Researcher: The target is a DUF1311 domain-containing protein from the Telluria group. Where does the nanobody sit?

Modeller: Against an exposed strand and the neighbouring helices and loops. All structures and binding effects here are computed, with nothing measured.

Researcher: The target sequence is MMKKVFAALLLCASGSALAYSSCGWHSDLEGVPCLSQEYQRAQRELNDRYSSLTLRLDNRGREQLERSQQEWKKTRVERCTRREGNSIFVDLDCGISRTDTRTRFLKERLDECYRSGCINERLKERP

The starting nanobody is QVQLVESGGGLVQPGGSLRLSCAASGFIDTIDAMGWYRQAPGKQRELVARFFSDGSTKYADSVKGRFTISGDNAKNTVYLQMNSLKPEDTAVYYCNAMTLLRGGRLTLIIYWGQGTQVTVSS

Co-folded model of the target and the binder:
């Protein structure tokens, strides 16, 4: 059964097996993307870059980044999820692609911090 | 047409038990997971328990030891045995089912039932 491959979130010990709460996009979609190993990779990489960047920012930069991150999460749900009657369609390729794009944005901001200093104004963007 | 039909809700006194059932019909693809959510007035819908097609389960901390989810993959049916019920378990309980599709775009489809009321009150 092809689908068991995605439900068998192996021995990734670090809570990647938290099938519902750690992977949720939204409360009524909680745990839903955890059925995809590719999504789990994308979300983990995003979380890592976000954490690394927050460690380099001052308090004002962290506040700006948090605000833009919350708005970006909202946009990901809006663009990658459709409701039809009592059914919800989650385009996981959309979610993965947008998540990888956001991770790249955060990596670019982190690289700036190392090379020439963090620029808080650029943290407001939500790609 | 895909349908989820919940049954087994009702009024029960504290300490009592109820058994919820959810039968899925009309699915062409295999169901990857089924689960129960609940929503109390003024609160967000929360996951209660989930049954995966490989037989594994997950529970919310608030129900561990009291609730048991089980399923019959051949019948596309999931059950929730609720024991030692408390007033705070009062909610509309919703069944859902999830199918992961890999043809073309990677898509997760989530189907919801209409809900069944569980009221725990003396």
């Amino acid at each position: 059964m092809m689908k068991k491959v995605f439900a068998a979130l192996l021995l990734c010990a670090s809570g990647s097996a938290l099938a519902y709460s750690s992977c949720g996009w939204h409360s009524d979609l909680e745990g839903v993307p955890c059925l995809s190993q590719e999504y789990q990779r994308a979300q983990r990489e995003l979380n890592d870059r976000y954490s690394s960047l927050t460690l380099r920012l001052d308090n004002r930069g962290r506040e700006q980044l948090e605000r833009s991150q919350q708005e970006w999460k909202k946009t990901r749900v809006e663009r990658c999820t459709r409701r039809e009657g009592n059914s919800i369609f989650v385009d996981l390729d959309c979610g993965i692609s947008r998540t990888d794009t956001r991770t790249r944005f955060l990596k670019e901001r982190l690289d700036e911090c190392y090379r020439s200093g963090c620029i808080n104004e650029r943290l407001k963007e939500r790609p | 047409q895909v349908q989820l039909v919940e049954s087994g809700g009702g009024l029960v006194q504290p300490g009592g038990s109820l058994r919820l059932s959810c039968a899925a019909s009309g699915f062409i693809d295999t169901i990857d997971a089924m689960g129960w959510y609940r929503q109390a007035p003024g609160k967000q819908r929360e996951l209660v328990a989930r049954f995966f097609s490989d037989g594994s389960t997950k529970y919310a901390d608030s129900v561990k030891g009291r609730f048991t989810i089980s399923g019959d993959n051949a019948k596309n049916t999931v059950y929730l045995q609720m024991n030692s019920l408390k007033p705070e378990d009062t909610a509309v309980y919703y069944c859902n089912a999830m199918t992961l599709l890999r043809g073309g775009r990677l898509t997760l489809i989530i189907y919801w039932g209409q809900g069944t009321q569980v009221t725990v009150s003396s």

Modeller: Numbering is sequential along each chain. The binder's CDR3 pairs backbone to backbone with target Ile88, Val90 and Leu92, while its side chains cover target Val32 and Leu35. Each replacement is made in the parent, the best binder so far.

Researcher: CDR3 Leu100 grazes target Leu35 and Leu92. Does Leu100Thr undermine what the parent does well?

Modeller: No, it keeps pace in the predictions. Threonine still brushes Leu35, which may suffice. In a tie, the parent stays.

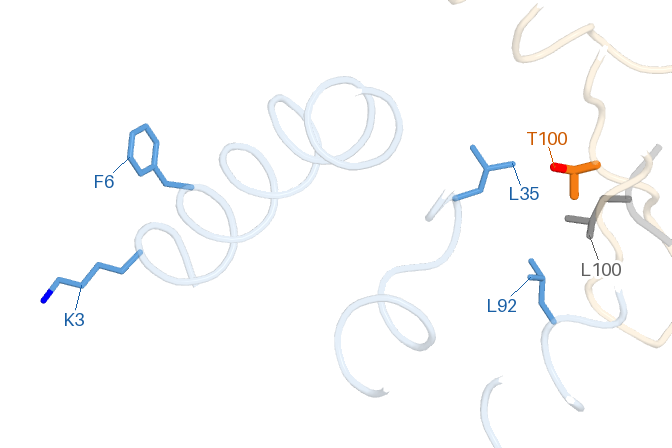
Leu100Thr, old side chain gray and new orange, with target Leu35 and Leu92 in blue. Only one of the repeated predictions is pictured each time, with dashes for its possible hydrogen bonds; the description keeps to bonds found in a majority of the models.

Researcher: CDR3 Ile110 lies against target Val32 and Ile88. True or false: Ile110Val would outperform the parent.

Modeller: False, a tie is predicted. Valine loses that packing but keeps the backbone hydrogen bond to Ile88, perhaps the more important contact.

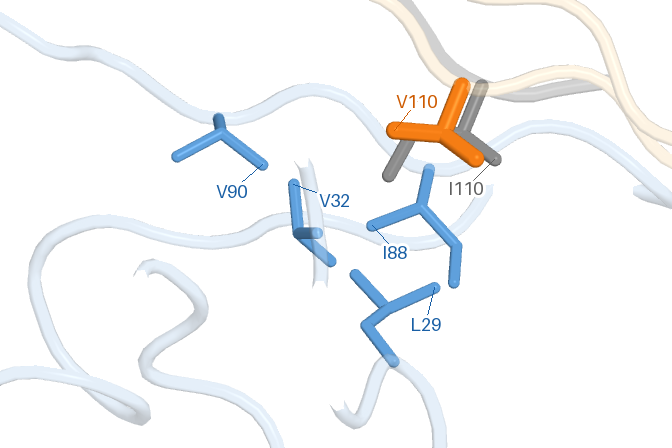
Ile110Val with target Val32 and Ile88.

Researcher: Back at Leu100, beside target Leu35 and Leu92, does binding go down with Leu100Ala?

Modeller: Yes, predicted binding falls sharply. Alanine makes no lasting contact. Since threonine is tolerated, the position probably needs some minimum bulk.

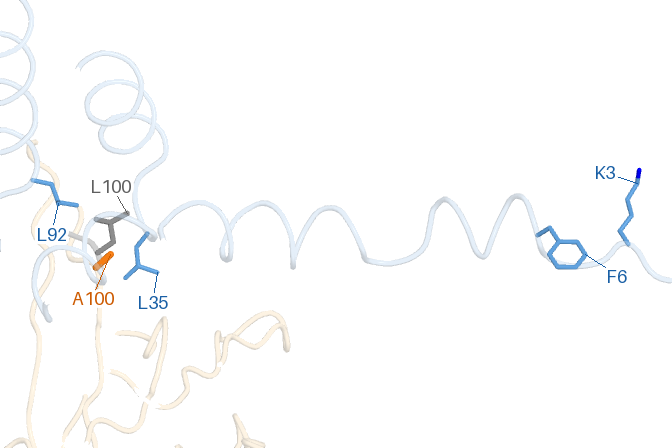
Leu100Ala with target Leu35 and Leu92.

Researcher: CDR2 Arg50 just reaches target Glu30. Does Arg50Lys undermine the parent?

Modeller: No, it is expected to keep pace. Lysine has no steady contact, but there was seemingly little to lose.

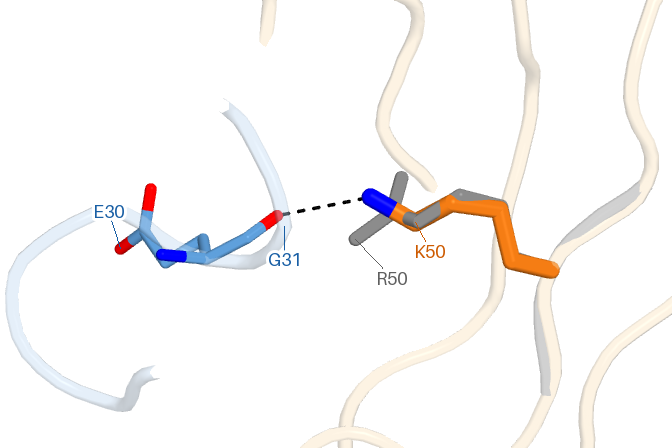
Arg50Lys with target Glu30 and Gly31, old binder overlaid on the new pose.

Researcher: CDR3 Leu106 rests on target Leu92, and its backbone bonds to Leu92 and Asp93. True or false: Leu106Thr would bind better.

Modeller: False, the two tie in the predictions. Threonine keeps all those contacts, suggesting the backbone does much of the work.

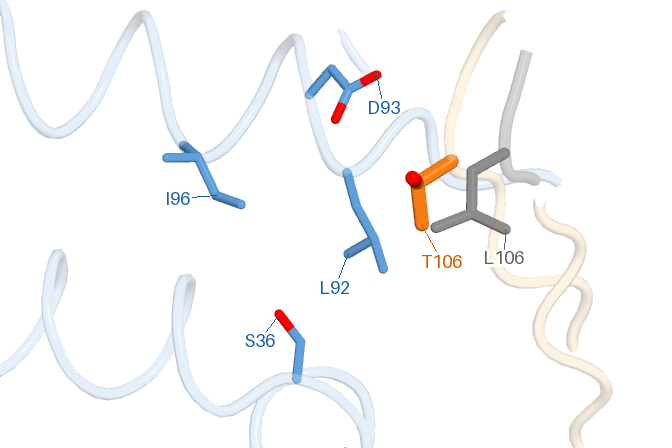
Leu106Thr with target Leu92 and Asp93.

Researcher: CDR2 Phe52 leans on target Leu35. Does binding drop after Phe52Trp?

Modeller: No, modelled binding stays level. The larger ring meets target Tyr20 instead, apparently trading one hydrophobic contact for another.

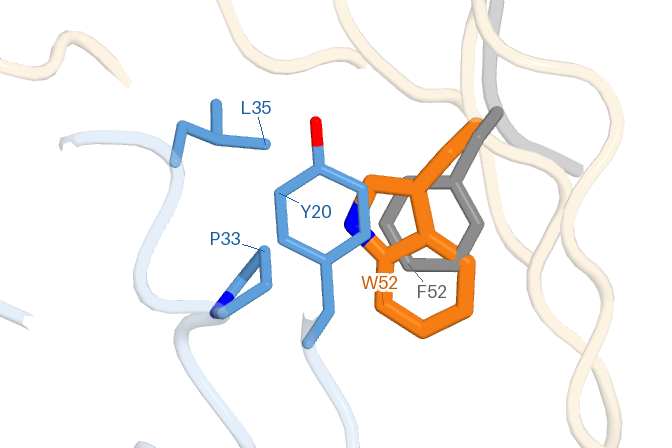
Phe52Trp with target Tyr20 and Leu35, old binder overlaid.

Researcher: CDR3 Arg102 has no steady partner. Does Arg102Gln undermine anything?

Modeller: No, predicted binding holds. Glutamine finds no partner either, so the charge seems dispensable in this parent.

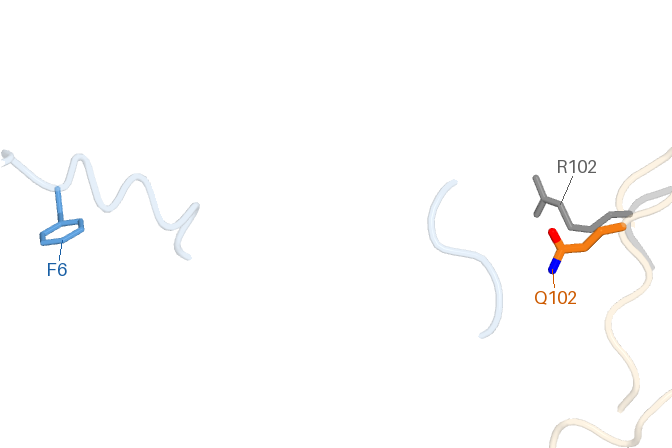
Arg102Gln with target Phe6.

Researcher: CDR1 Asp32 lightly touches target Leu35. True or false: Asp32Leu would outperform the parent.

Modeller: False, it is predicted to do far worse. Leucine settles against Leu35, but the pose shifts and binder Phe52 and Met98 lose that residue. It may displace more useful packing.

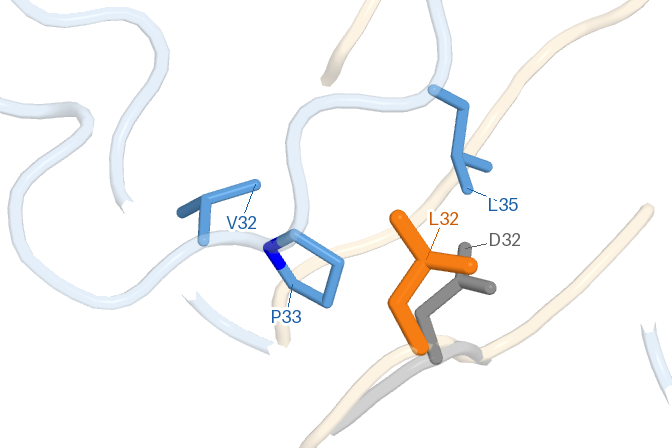
Asp32Leu with target Val32, Pro33 and Leu35, old binder overlaid.

Researcher: CDR3 Met98 covers target Val32 and Leu35. Does binding go down with Met98Ile?

Modeller: No, predicted binding goes up instead. Isoleucine contacts target Val32 and Pro33, and binder Arg50 gains a hydrogen bond to target Gly31's backbone. The stiffer, branched side chain may seat this stretch better. This design becomes the parent.

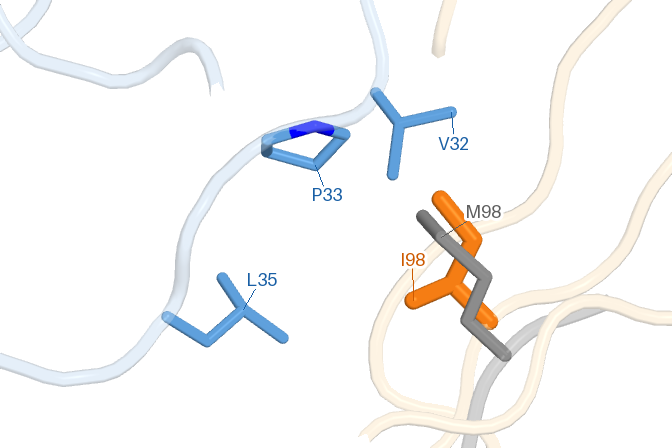
Met98Ile with target Val32, Pro33 and Leu35.

Researcher: Binder Asp32 now presses on target Leu35. Does Asp32Asn undermine the new parent?

Modeller: No, it is modelled as keeping pace. Asparagine retains the contact, probably because it matches aspartate's size. Binder Arg102 gains a salt bridge to target Glu38, without evident benefit.

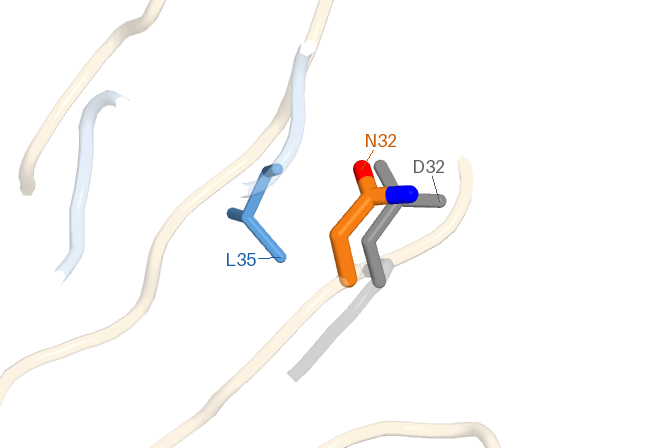
Asp32Asn with target Leu35.

Researcher: Binder Arg50 now bonds to target Gly31 and lies against Pro33. True or false: Arg50Ile would bind better.

Modeller: False, it is expected to underperform. Isoleucine only skims target Glu30 and Gly31. Losing arginine's reach and hydrogen bond is the likely cost.

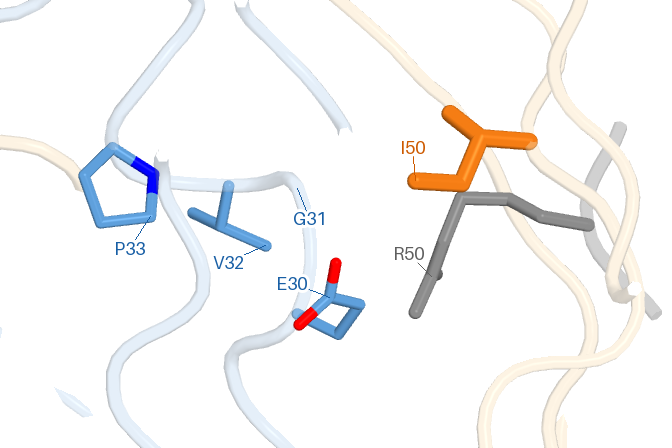
Arg50Ile with target Glu30, Gly31 and Pro33.

Researcher: CDR3 Thr99 makes no stable target contact. Does binding fall with Thr99Val?

Modeller: No, it is predicted to stay level. Valine makes none either, and its similar shape presumably fits the same space.

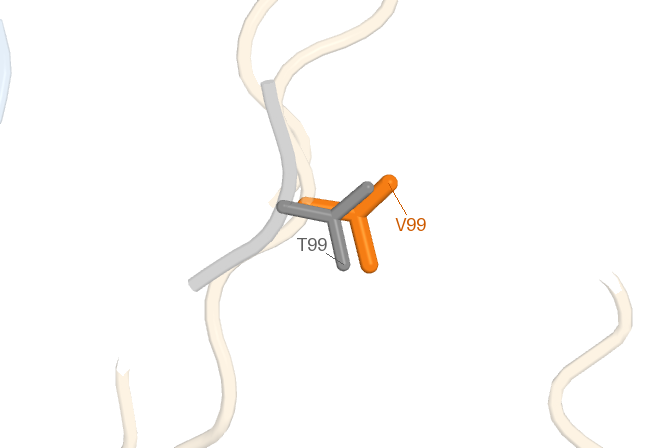
Thr99Val, with no target residue near enough to draw.

Researcher: Does Asp32Gln, where the binder meets target Leu35, undermine the parent?

Modeller: Yes, computed binding weakens. Glutamine keeps Leu35, but the pose moves and binder Arg50 loses target Gly31 and Pro33. The extra length may be responsible.

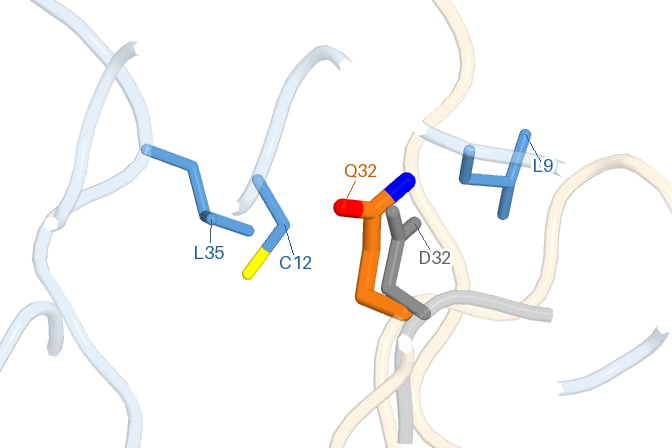
Asp32Gln with target Leu9, Cys12 and Leu35, old binder overlaid.

Researcher: CDR3 Gly104 grazes target Asp93. True or false: Gly104Arg would outperform the parent.

Modeller: True, by prediction, and this design becomes the parent. Arginine still only grazes Asp93, so its own contacts don't explain the gain. The shifted pose might: binder Leu47 meets target Trp25, binder Phe52 meets target Cys23, and binder Arg50 trades target Gly31 and Pro33 for Val32.

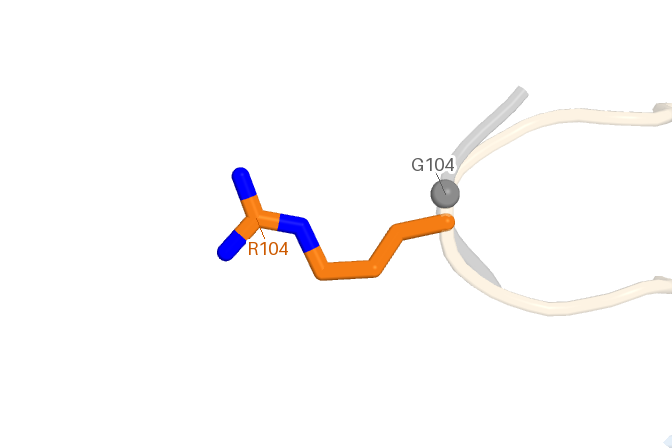
Gly104Arg, old binder overlaid, with no target residue near enough to draw.

Researcher: Binder Ile110 now touches target Glu30, Gly31 and Ile88. Does binding decline with Ile110Glu?

Modeller: Yes, predicted binding declines. Glutamate keeps Ile88 and hydrogen-bonds to target His26, but binder Ser53 and Lys58 lose their bonds to target Tyr20 and Cys23. A negative charge plausibly sits poorly between hydrophobic Ile88 and acidic Glu30.

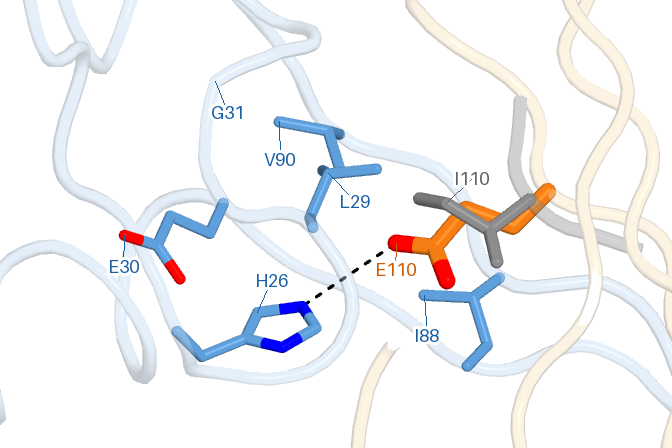
Ile110Glu with target His26, Glu30 and Ile88.

Researcher: CDR3 Leu108 nestles among target Val32, Pro33 and Leu92, its backbone bonded to Val90. Does Leu108Ile undermine that?

Modeller: Yes, modelled binding is weaker. Isoleucine keeps those contacts and adds packing against Val90, but binder Arg50 and Phe52 lose target Val32. Branching nearer the backbone may nudge CDR2 out of place.

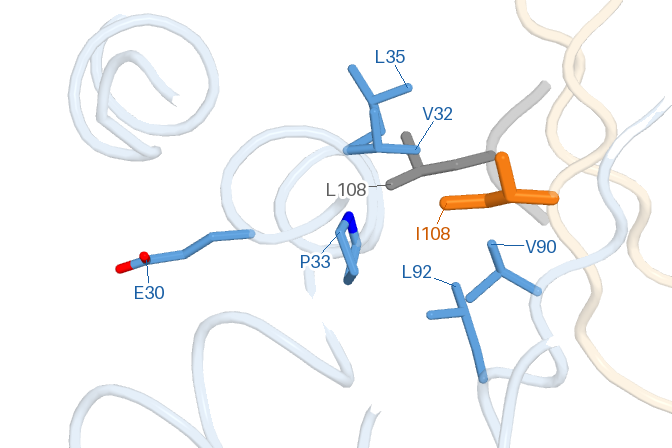
Leu108Ile with target Val32, Pro33, Val90 and Leu92.

Researcher: CDR1 Ile28 has no steady target contact. True or false: Ile28Glu would bind better.

Modeller: False, it is predicted to underperform. Glutamate has none either, so local contacts offer no explanation. The effect may be indirect, as the pose shifts and CDR2 loses hydrogen bonds to target Tyr20 and Cys23.

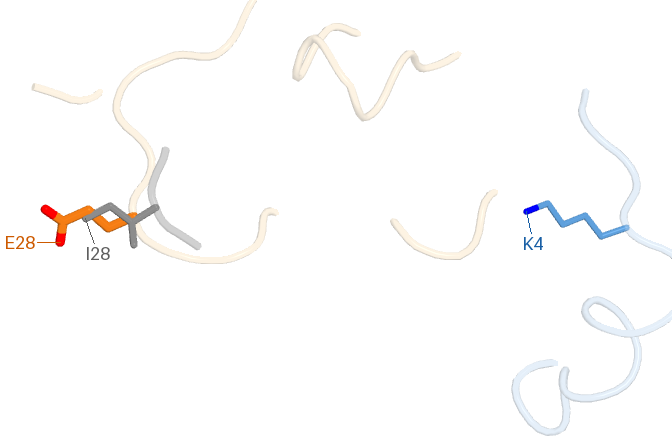
Ile28Glu with target Lys4.

Researcher: Returning to binder Leu108, among target Val32, Pro33 and Leu92, does binding go down with Leu108Asn?

Modeller: Yes, the predicted drop is large. Asparagine keeps the backbone bond but loses Pro33, and CDR2 again loses packing. A polar amide probably suits this hydrophobic patch badly.

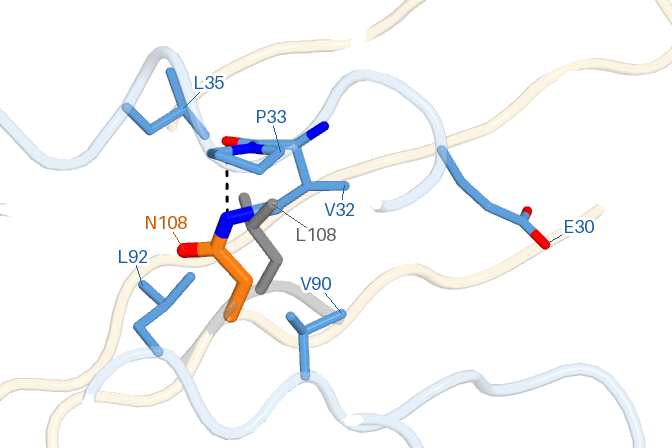
Leu108Asn with target Val32, Pro33 and Leu92.

Researcher: Which design is best overall?

Modeller: The one carrying Met98Ile and Gly104Arg, predicted to bind far better than the start, with a confidently modelled interface: QVQLVESGGGLVQPGGSLRLSCAASGFIDTIDAMGWYRQAPGKQRELVARFFSDGSTKYADSVKGRFTISGDNAKNTVYLQMNSLKPEDTAVYYCNAITLLRGRRLTLIIYWGQGTQVTVSS

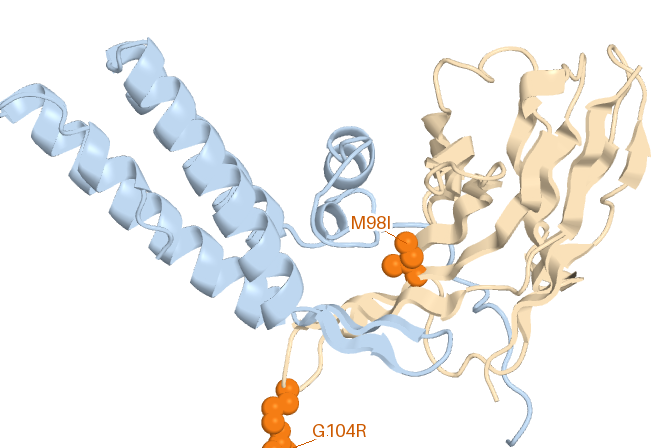
The final complex, target pale blue and binder pale orange, with Met98Ile and Gly104Arg as orange spheres.

Researcher: What does this target want from a binder?

Modeller: The predictions favor backbone pairing from binder positions 106, 108, 110 and 112 along the target strand, with hydrophobic cover beside it. That means leucine at 108, isoleucine at 98 against target Val32, and a nonpolar residue at 110. Binder position 100 needs some bulk near target Leu35, and 32 prefers a short polar residue, aspartate or asparagine. A long basic side chain suits 50, and arginine is favored over glycine at 104, for unclear reasons.

They argue against alanine at 100, leucine or glutamine at 32, isoleucine at 50, asparagine or even isoleucine at 108, and glutamate at 28 or 110. A new contact also appears to be worth little if it pulls CDR2 away from target Tyr20, Cys23 and Val32.